The target was a nitroreductase family deazaflavin-dependent oxidoreductase from Cellvibrionales.

Target sequence: MKVSPVQQFIRWFGGSEFGRVFDVFCVRWFAFSPIIWIFTKDDKSGYNNPCILTSLGRKSGLSRSTVLPAFPTGDGKLLVVGSRGGTSRDPHWAHNLRATPNAAMRYKRKNYNVKTRLLEGAERDEKFALCCRHAPVYKQYQEWANQYPRILPVFEIEGAAGETFS

Starting binder, the first template: MSDEDAKKFLKDLYKKLSDFLADVKAHGGKRAFEYGKQSISVSVEEVLAEIRFAAMFKAIAKKVLEAADQ

Co-folded model of the target and the binder:
């Protein structure tokens, strides 16, 4: 099937370093992620509630910023999922958070110091299900990850100064 | 993703970029600097680069949309 110029551009954009840098720009200024839109459009959810999470690199000592979907818990906290598209390894930011759970987050155009907690067991499963209700693509990522096997890590985020998130 | 969805996506981004640049112009760049300053590890050079980056992407999006309409 022939792919239109707009679709060709979007396919290139979504996989490029240019697209990643632009994605950070859009989340910084608009609280909207073009890249998250691309994959949540495919699962028909359209879920687009991004944050920029900045974690400390465990080997380099350098900070790392990444755009992630954020999922409100309903009690003032947020969830993020280390899916890495359901591939064989956790993303670098998840490894960073295991080593150093304090991080910085930009969410809805505001910056926060945050504390993170890796969820485990039944608590993890319950919160992962909440994330999947918002963005069904995560269910597919966990199904792909099962082949390794790999359990997608879920981190709970709370404001270090008692800020609440909705 | 349908071609119509893709065009709408690009049009929406074009509008957001246009509004951002107009806001920067209307406020002499102050608002963009304030937002950039509140992000992690931002310099004046990075804020200026983001303004130029927004203008470049807006021009690219316009050309892609024009090609799709021909």
């Amino acid at each position: 099937m022939k792919v239109s110029p707009v679709q060709q551009f979007i396919r290139w954009f979504g996989g490029s370093e240019f697209g990643r840098v632009f994605d950070v720009f859009c989340v910084r200024w608009f609280a909207f992620s073009p890249i998250i839109w691309i994959f949540t459009k495919d699962d028909k959810s359209g879920y687009n509630n991004p944050c920029i999470l900045t974690s400390l690199g465990r080997k380099s000592g350098l900070s790392r910023s990444t755009v992630l979907p954020a999922f409100p818990t309903g009690d003032g906290k947020l969830l993020v999922v280390g899916s890495r598209g359901g591939t064989s390894r956790d993303p670098h930011w998840a490894h960073n958070l295991r080593a150093t759970p304090n991080a910085a987050m930009r969410y809805k155009r505001k910056n926060y110091n945050v504390k993170t907690r890796l969820l485990e067991g039944a608590e993890r499963d319950e919160k992962f299900a909440l994330c999947c209700r918002h963005a069904p693509v995560y269910k597919q990522y966990q199904e792909w990850a099962n082949q390794y096997p790999r359990i997608l890590p879920v981190f709970e985020i709370e404001g270090a100064a008692g800020e609440t998130f909705s | 993703m349908s071609d119509e969805d893709a065009k709408k996506f690009l049009k929406d981004l074009y509008k957001k970029l246009s509004d951002f640049l107009a806001d920067v112009k209307a406020h002499g760049g102050k608002r963009a600097f304030e937002y950039g300053k509140q992000s992690i590890s931002v310099s004046v050079e990075e804020v200026l680069a983001e303004i130029r980056f927004a203008a470049m992407f807006k021009a690219i999006a316009k050309k892609v949309l024009e090609a799709a309409d021909q």

All structures and binding outcomes here are computed predictions, with no measurements behind them.

## Variant 1: F57S

F57S weakened the modelled interaction. In the binder's third helix, Phe57 had nestled among the target's Phe9, Phe13, Phe18 and Phe22. With serine there, the binder could not be placed reliably. A small hydroxyl side chain was probably unable to fill this aromatic cluster or shield it from water.

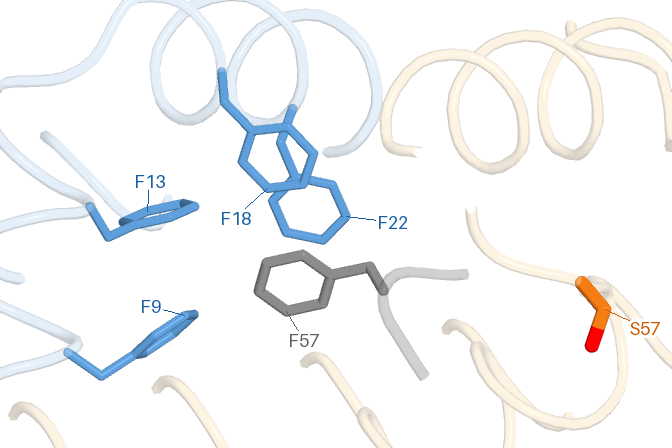
F57S laid onto the template's pose beside target Phe9, Phe13, Phe18 and Phe22, with the old side chain gray, the new one orange and target residues blue. Here and below, any dashes link polar atoms that lie close in one sampled model; the text follows the consensus of the predictions, so the two can differ.

## Variant 2: K16Y+L17F

With K16Y+L17F, the modelled interface deteriorated. In the first helix, binder Lys16 had lain against target Phe30 and Phe32, and binder Leu17 against target Phe22, Phe25 and Phe30. The variant had no dependable binding arrangement. The added rings may have crowded this surface, though neither swap was tested alone.

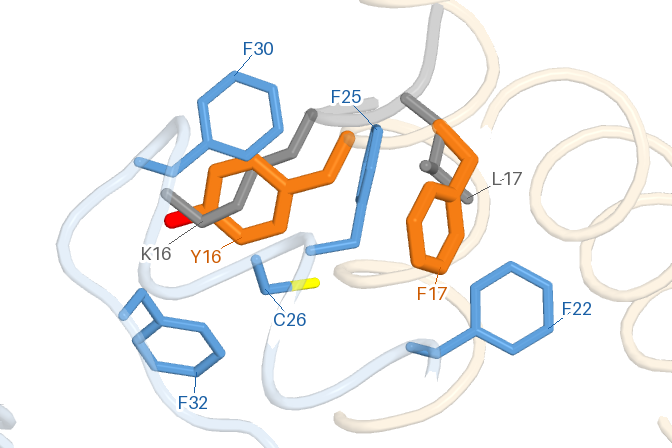
K16Y+L17F with target Phe22, Phe25, Cys26, Phe30 and Phe32.

## Variant 3: E50V

The swap E50V gave a weaker modelled interaction. Glu50, in the binder's third helix, had formed a salt bridge with target Arg28 and a hydrogen bond with Trp29 while resting against Phe25. Valine can make neither polar bond, which plausibly explains why the binder's placement became uncertain.

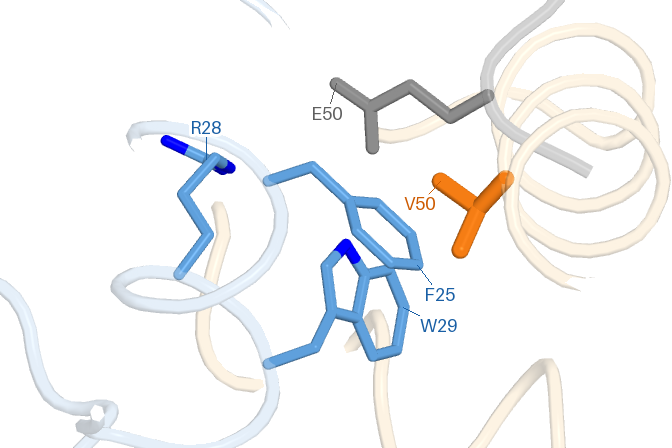
E50V with target Phe25, Arg28 and Trp29.

## Variant 4: F9R+F20R

F9R+F20R made the modelled interface worse. Along the first helix, binder Phe9 had covered target Ile10, Phe32, Pro34 and Trp37, while binder Phe20 met target Phe25, Trp29 and Phe30. No convincing complex emerged. Burying charges against these nonpolar patches was probably costly, but each swap's share could not be separated.

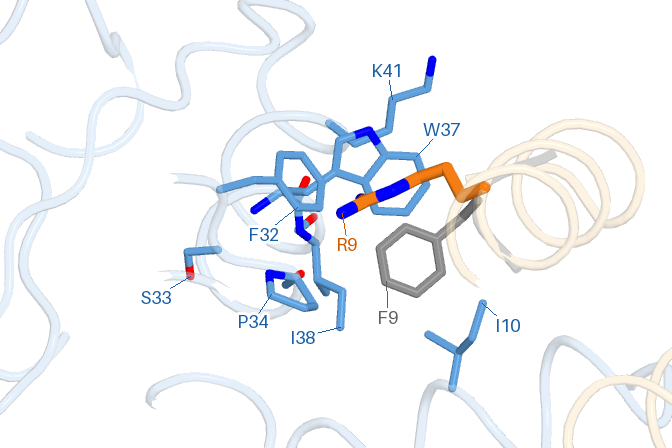
F9R laid onto the template's pose, near target residues including Ile10, Phe32, Pro34 and Trp37.

## Variant 5: F20I

The modelled interaction grew weaker with F20I. Isoleucine kept binder position 20 hydrophobic, yet the binding geometry was no longer well defined. This suggested that target Phe25, Trp29 and Phe30 favored the reach and flat face of an aromatic ring.

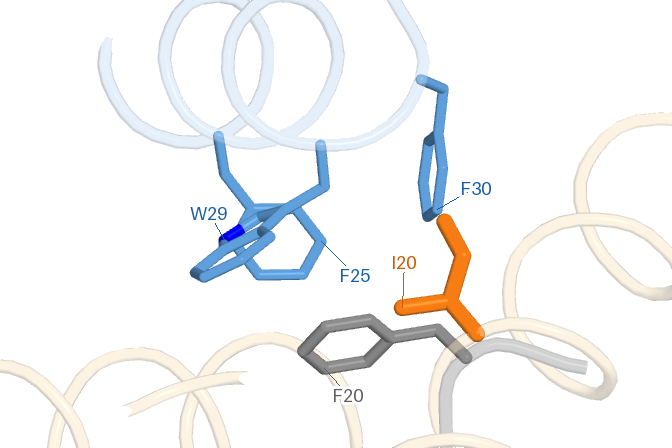
F20I laid onto the template's pose, with target Phe25, Trp29 and Phe30.

## Variant 6: Q38M

Q38M left the modelled interaction about level, and the starting design remained the template. Gln38, in the binder's second helix, had made a backbone hydrogen bond to target Asn111. Methionine kept it, as main-chain bonding would allow, and added one to target Arg106. Elsewhere, binder Met1 lost contact with target Ile10.

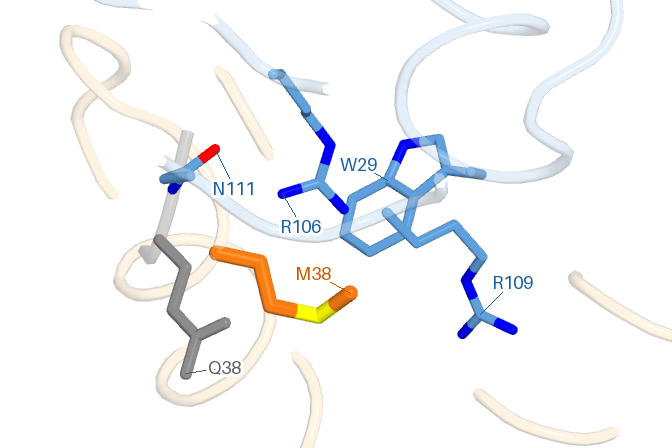
Q38M with target Trp29, Arg106, Arg109 and Asn111.

## Variant 7: F53V

With F53V the modelled interface improved, and this variant became the template. In the third helix, binder Phe53 had touched target Phe18, Val21 and Phe22, whereas valine reached only Phe22. The reduced contact did not explain the gain, although a compact side chain may have let the helix settle more comfortably.

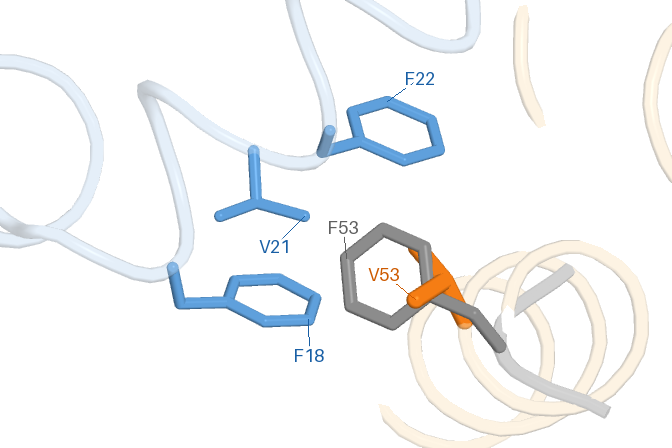
F53V with target Phe18, Val21 and Phe22.

## Variant 8: S41G+V42L

S41G+V42L made the modelled interaction much stronger, and both swaps were carried forward. Neither original residue, in the loop between the binder's second and third helices, had engaged the target steadily. Gly41 still did not, and Leu42 only grazed target Trp29.

The hydrogen bonds changed nearby. Binder Tyr35 gained one to target Arg106, and binder Ser39 gained backbone bonds to target Arg106 and Asn111, while binder Gln38 lost its bond to Asn111. Glycine permits backbone angles that other residues disfavor, so a reshaped loop may have repositioned the second helix, but neither swap could be credited alone.

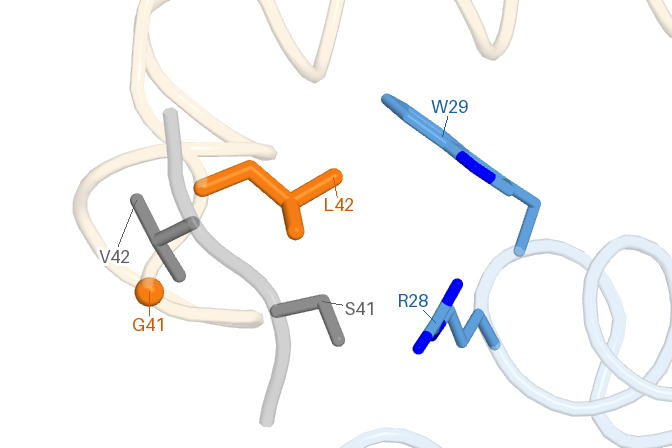
S41G+V42L with target Arg28 and Trp29.

## Variant 9: S39R

S39R made little difference to the modelled interface and was not kept. Arginine preserved the backbone bonds from binder position 39 to target Arg106 and Asn111 but lost serine's hydrogen bond to the backbone of target Arg109. New contacts of binder Val47 with target Trp29, and binder Val53 with target Val21, may have compensated.

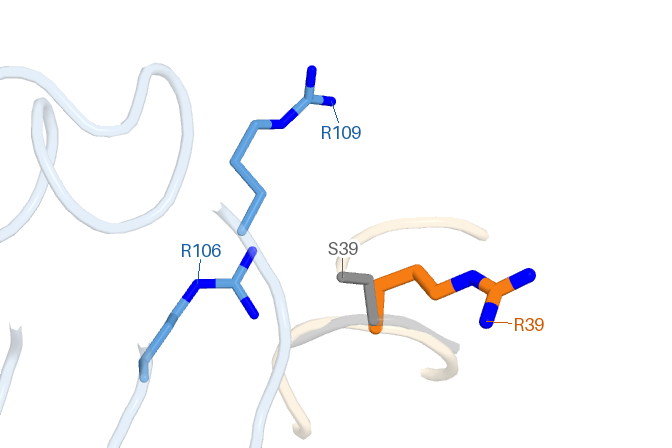
S39R with target Arg106 and Arg109.

## Variant 10: V47T

V47T strengthened the modelled interaction and entered the template. Val47, in the binder's third helix, had made no lasting contact, whereas threonine rested against target Trp29. Binder Val53 also reached target Val21. Similar in size to valine but more polar, threonine perhaps better suited the edge of the interface, although no new hydrogen bond to the target appeared.

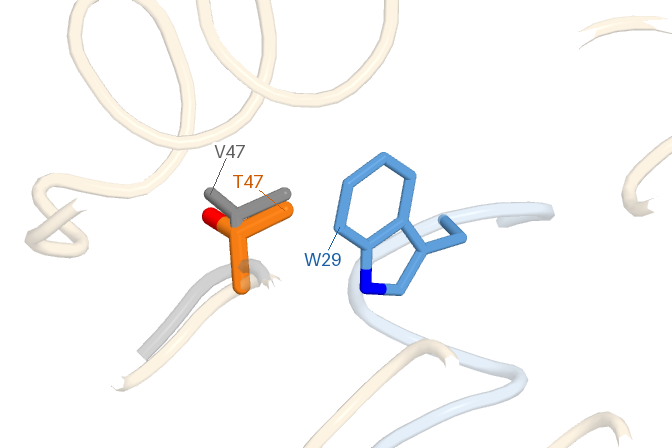
V47T with target Trp29.

## Variant 11: Y35F

After Y35F the modelled interaction was essentially unchanged, so tyrosine stayed. The ring at binder position 35 still lay against target Trp29 and Arg109, but hydrogen bonds to Arg106 and Arg109 disappeared with the hydroxyl. Binder Met1 also lost a backbone bond to target Asp42. The hydroxyl apparently contributed little, perhaps because water could satisfy the same partners.

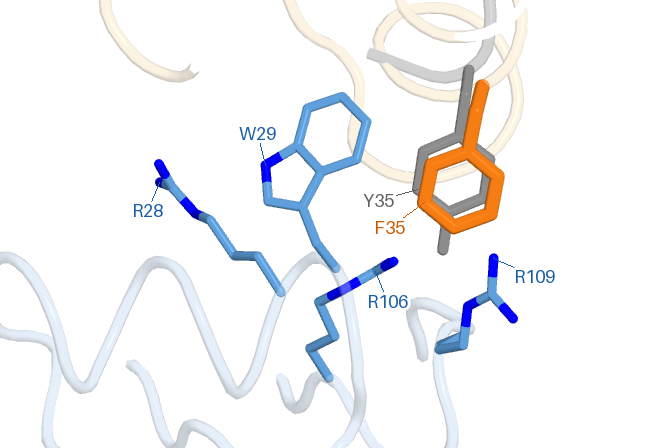
Y35F with target Arg28, Trp29, Arg106 and Arg109.

## Variant 12: L17V

The modelled interface improved with L17V, giving a new template. Binder Leu17 had contacted target Phe22, Phe25 and Phe30, and valine retained only Phe22. Meanwhile, binder Leu10 gained contact with target Val6, and binder Met1 lost its backbone bond to target Asp42. The shorter side chain may have eased the seating of the first helix, consistent with the setback when phenylalanine occupied this position in K16Y+L17F.

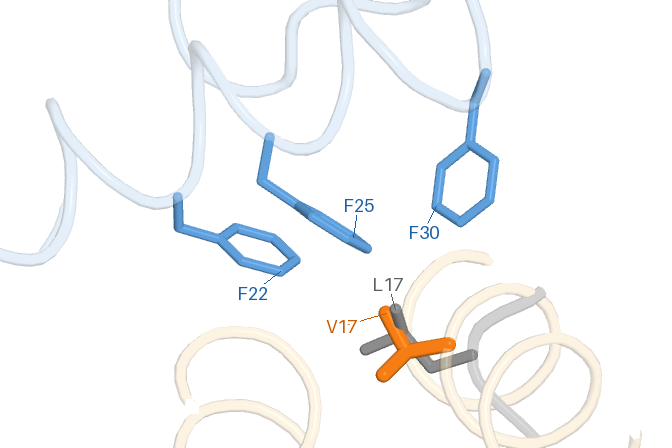
L17V with target Phe22, Phe25 and Phe30.

## Variant 13: K16M+I40Q

K16M+I40Q weakened the modelled interaction and was set aside. Binder Met16 kept lysine's contact with target Phe30 and added Cys26. In the second helix, binder Ile40 had lain against target Arg28, Trp29 and Arg106, with a backbone bond to Asn111. Glutamine gained a hydrogen bond to Arg28 but gave up Trp29 and Asn111.

Binder Ser39 also lost its side-chain bonds to target Arg106 and Arg109, and binder Glu50 its packing against target Trp29. Disruption around position 40 seemed the likelier cause, though the paired swaps left this unproven.

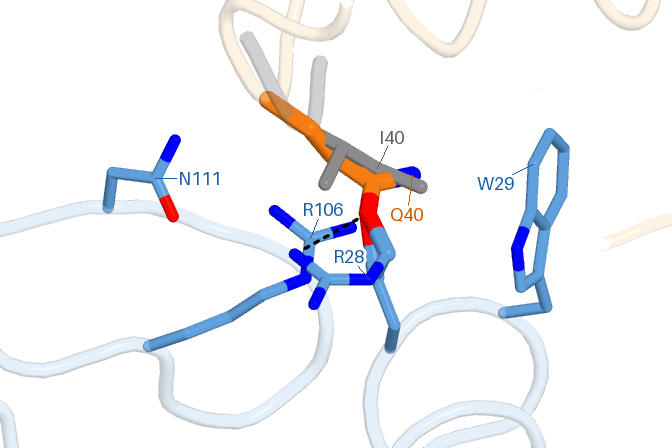
I40Q with target Arg28, Trp29, Arg106 and Asn111.

## Variant 14: S2R

The modelled interaction held steady with S2R, which was not adopted. Near the binder's amino terminus, serine and arginine alike only brushed target Gln7, so the added charge seemed to find no partner. Elsewhere, binder Val64 gained contact with target Pro5, while binder Met1 parted from target Ile10.

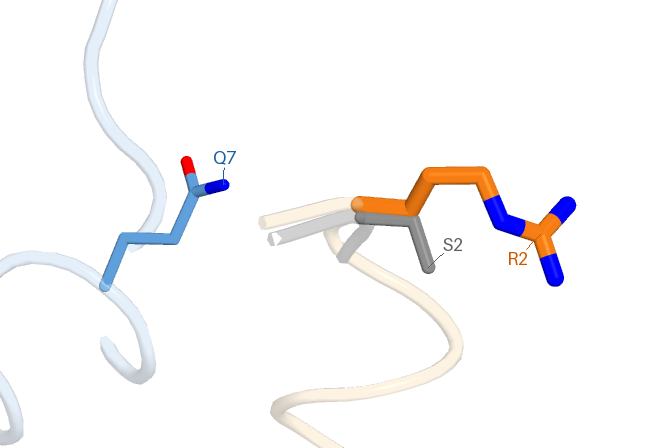
S2R with target Gln7.

## Variant 15: A6I

With A6I the modelled interface deteriorated, and alanine was retained. Ala6, in the binder's first helix, had only skimmed target Val6, Gln7 and Ile10, and isoleucine pressed against them all. Binder Asp3 and Leu42 also gained contacts with target Val6 and Arg28, respectively. However, binder Met1, Leu10 and Leu13 lost their respective contacts with target Ile10, Val6 and Phe22. The larger side chain may have wedged the helix away from the surface.

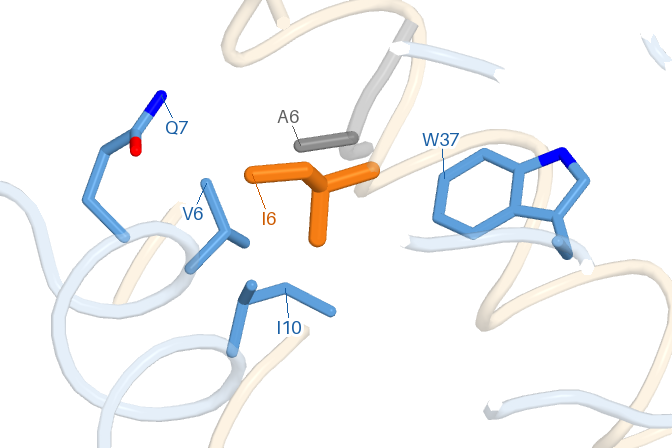
A6I with target Val6, Gln7, Ile10 and Trp37.

## Variant 16: M56G

M56G produced no appreciable change in the modelled interaction, and the template stood. Met56, in the binder's third helix, had leaned on target Phe18, which glycine scarcely reached. That contact appeared dispensable, possibly because binder Phe57 and Ile60 also covered the same ring.

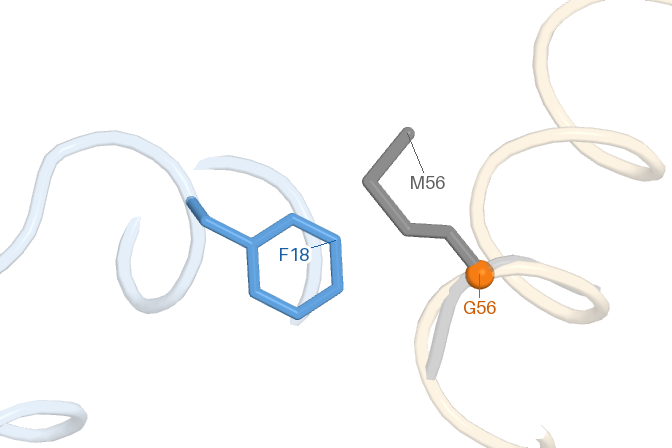
M56G with target Phe18.

## The resulting design and the target's preferences

The best design overall was variant 12, carrying L17V+S41G+V42L+V47T+F53V. Its modelled interaction was far stronger than that of the starting binder, and its interface was predicted with confidence.

Final sequence: MSDEDAKKFLKDLYKKVSDFLADVKAHGGKRAFEYGKQSIGLSVEETLAEIRVAAMFKAIAKKVLEAADQ

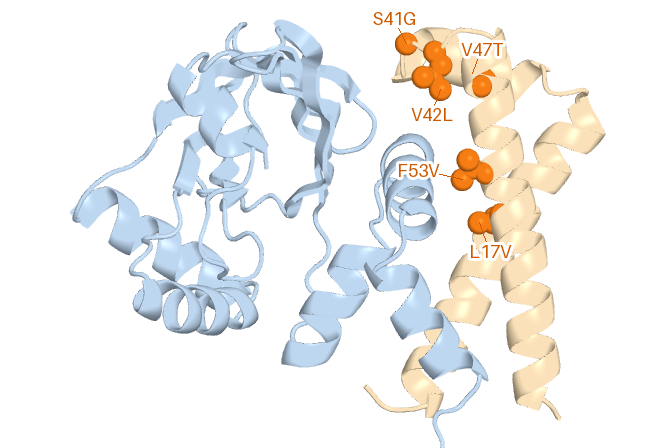
The whole final complex, with the target pale blue, the binder pale orange and the side chains that differ from the start as orange spheres.

The predictions favored a binder with aromatic anchors and compact neighbors against this phenylalanine-rich surface. Binder Phe20 and Phe57 were the clearest anchors, with Phe9 implicated only through a paired swap. Beside them, valine was preferred at positions 17 and 53, and alanine at position 6.

Around target Arg28, Trp29, Arg106 and Asn111, the models favored binder Glu50 for its charge and hydrogen bonding, a small polar Thr47, the Gly41 and Leu42 loop as a pair, and probably a hydrophobic Ile40. Binder positions 2, 35, 38, 39 and 56 tolerated the swaps tried. The predictions argued against replacing the anchor rings, removing the charge at position 50, or adding bulk along the contact face of the first helix, even where that bulk made new contacts.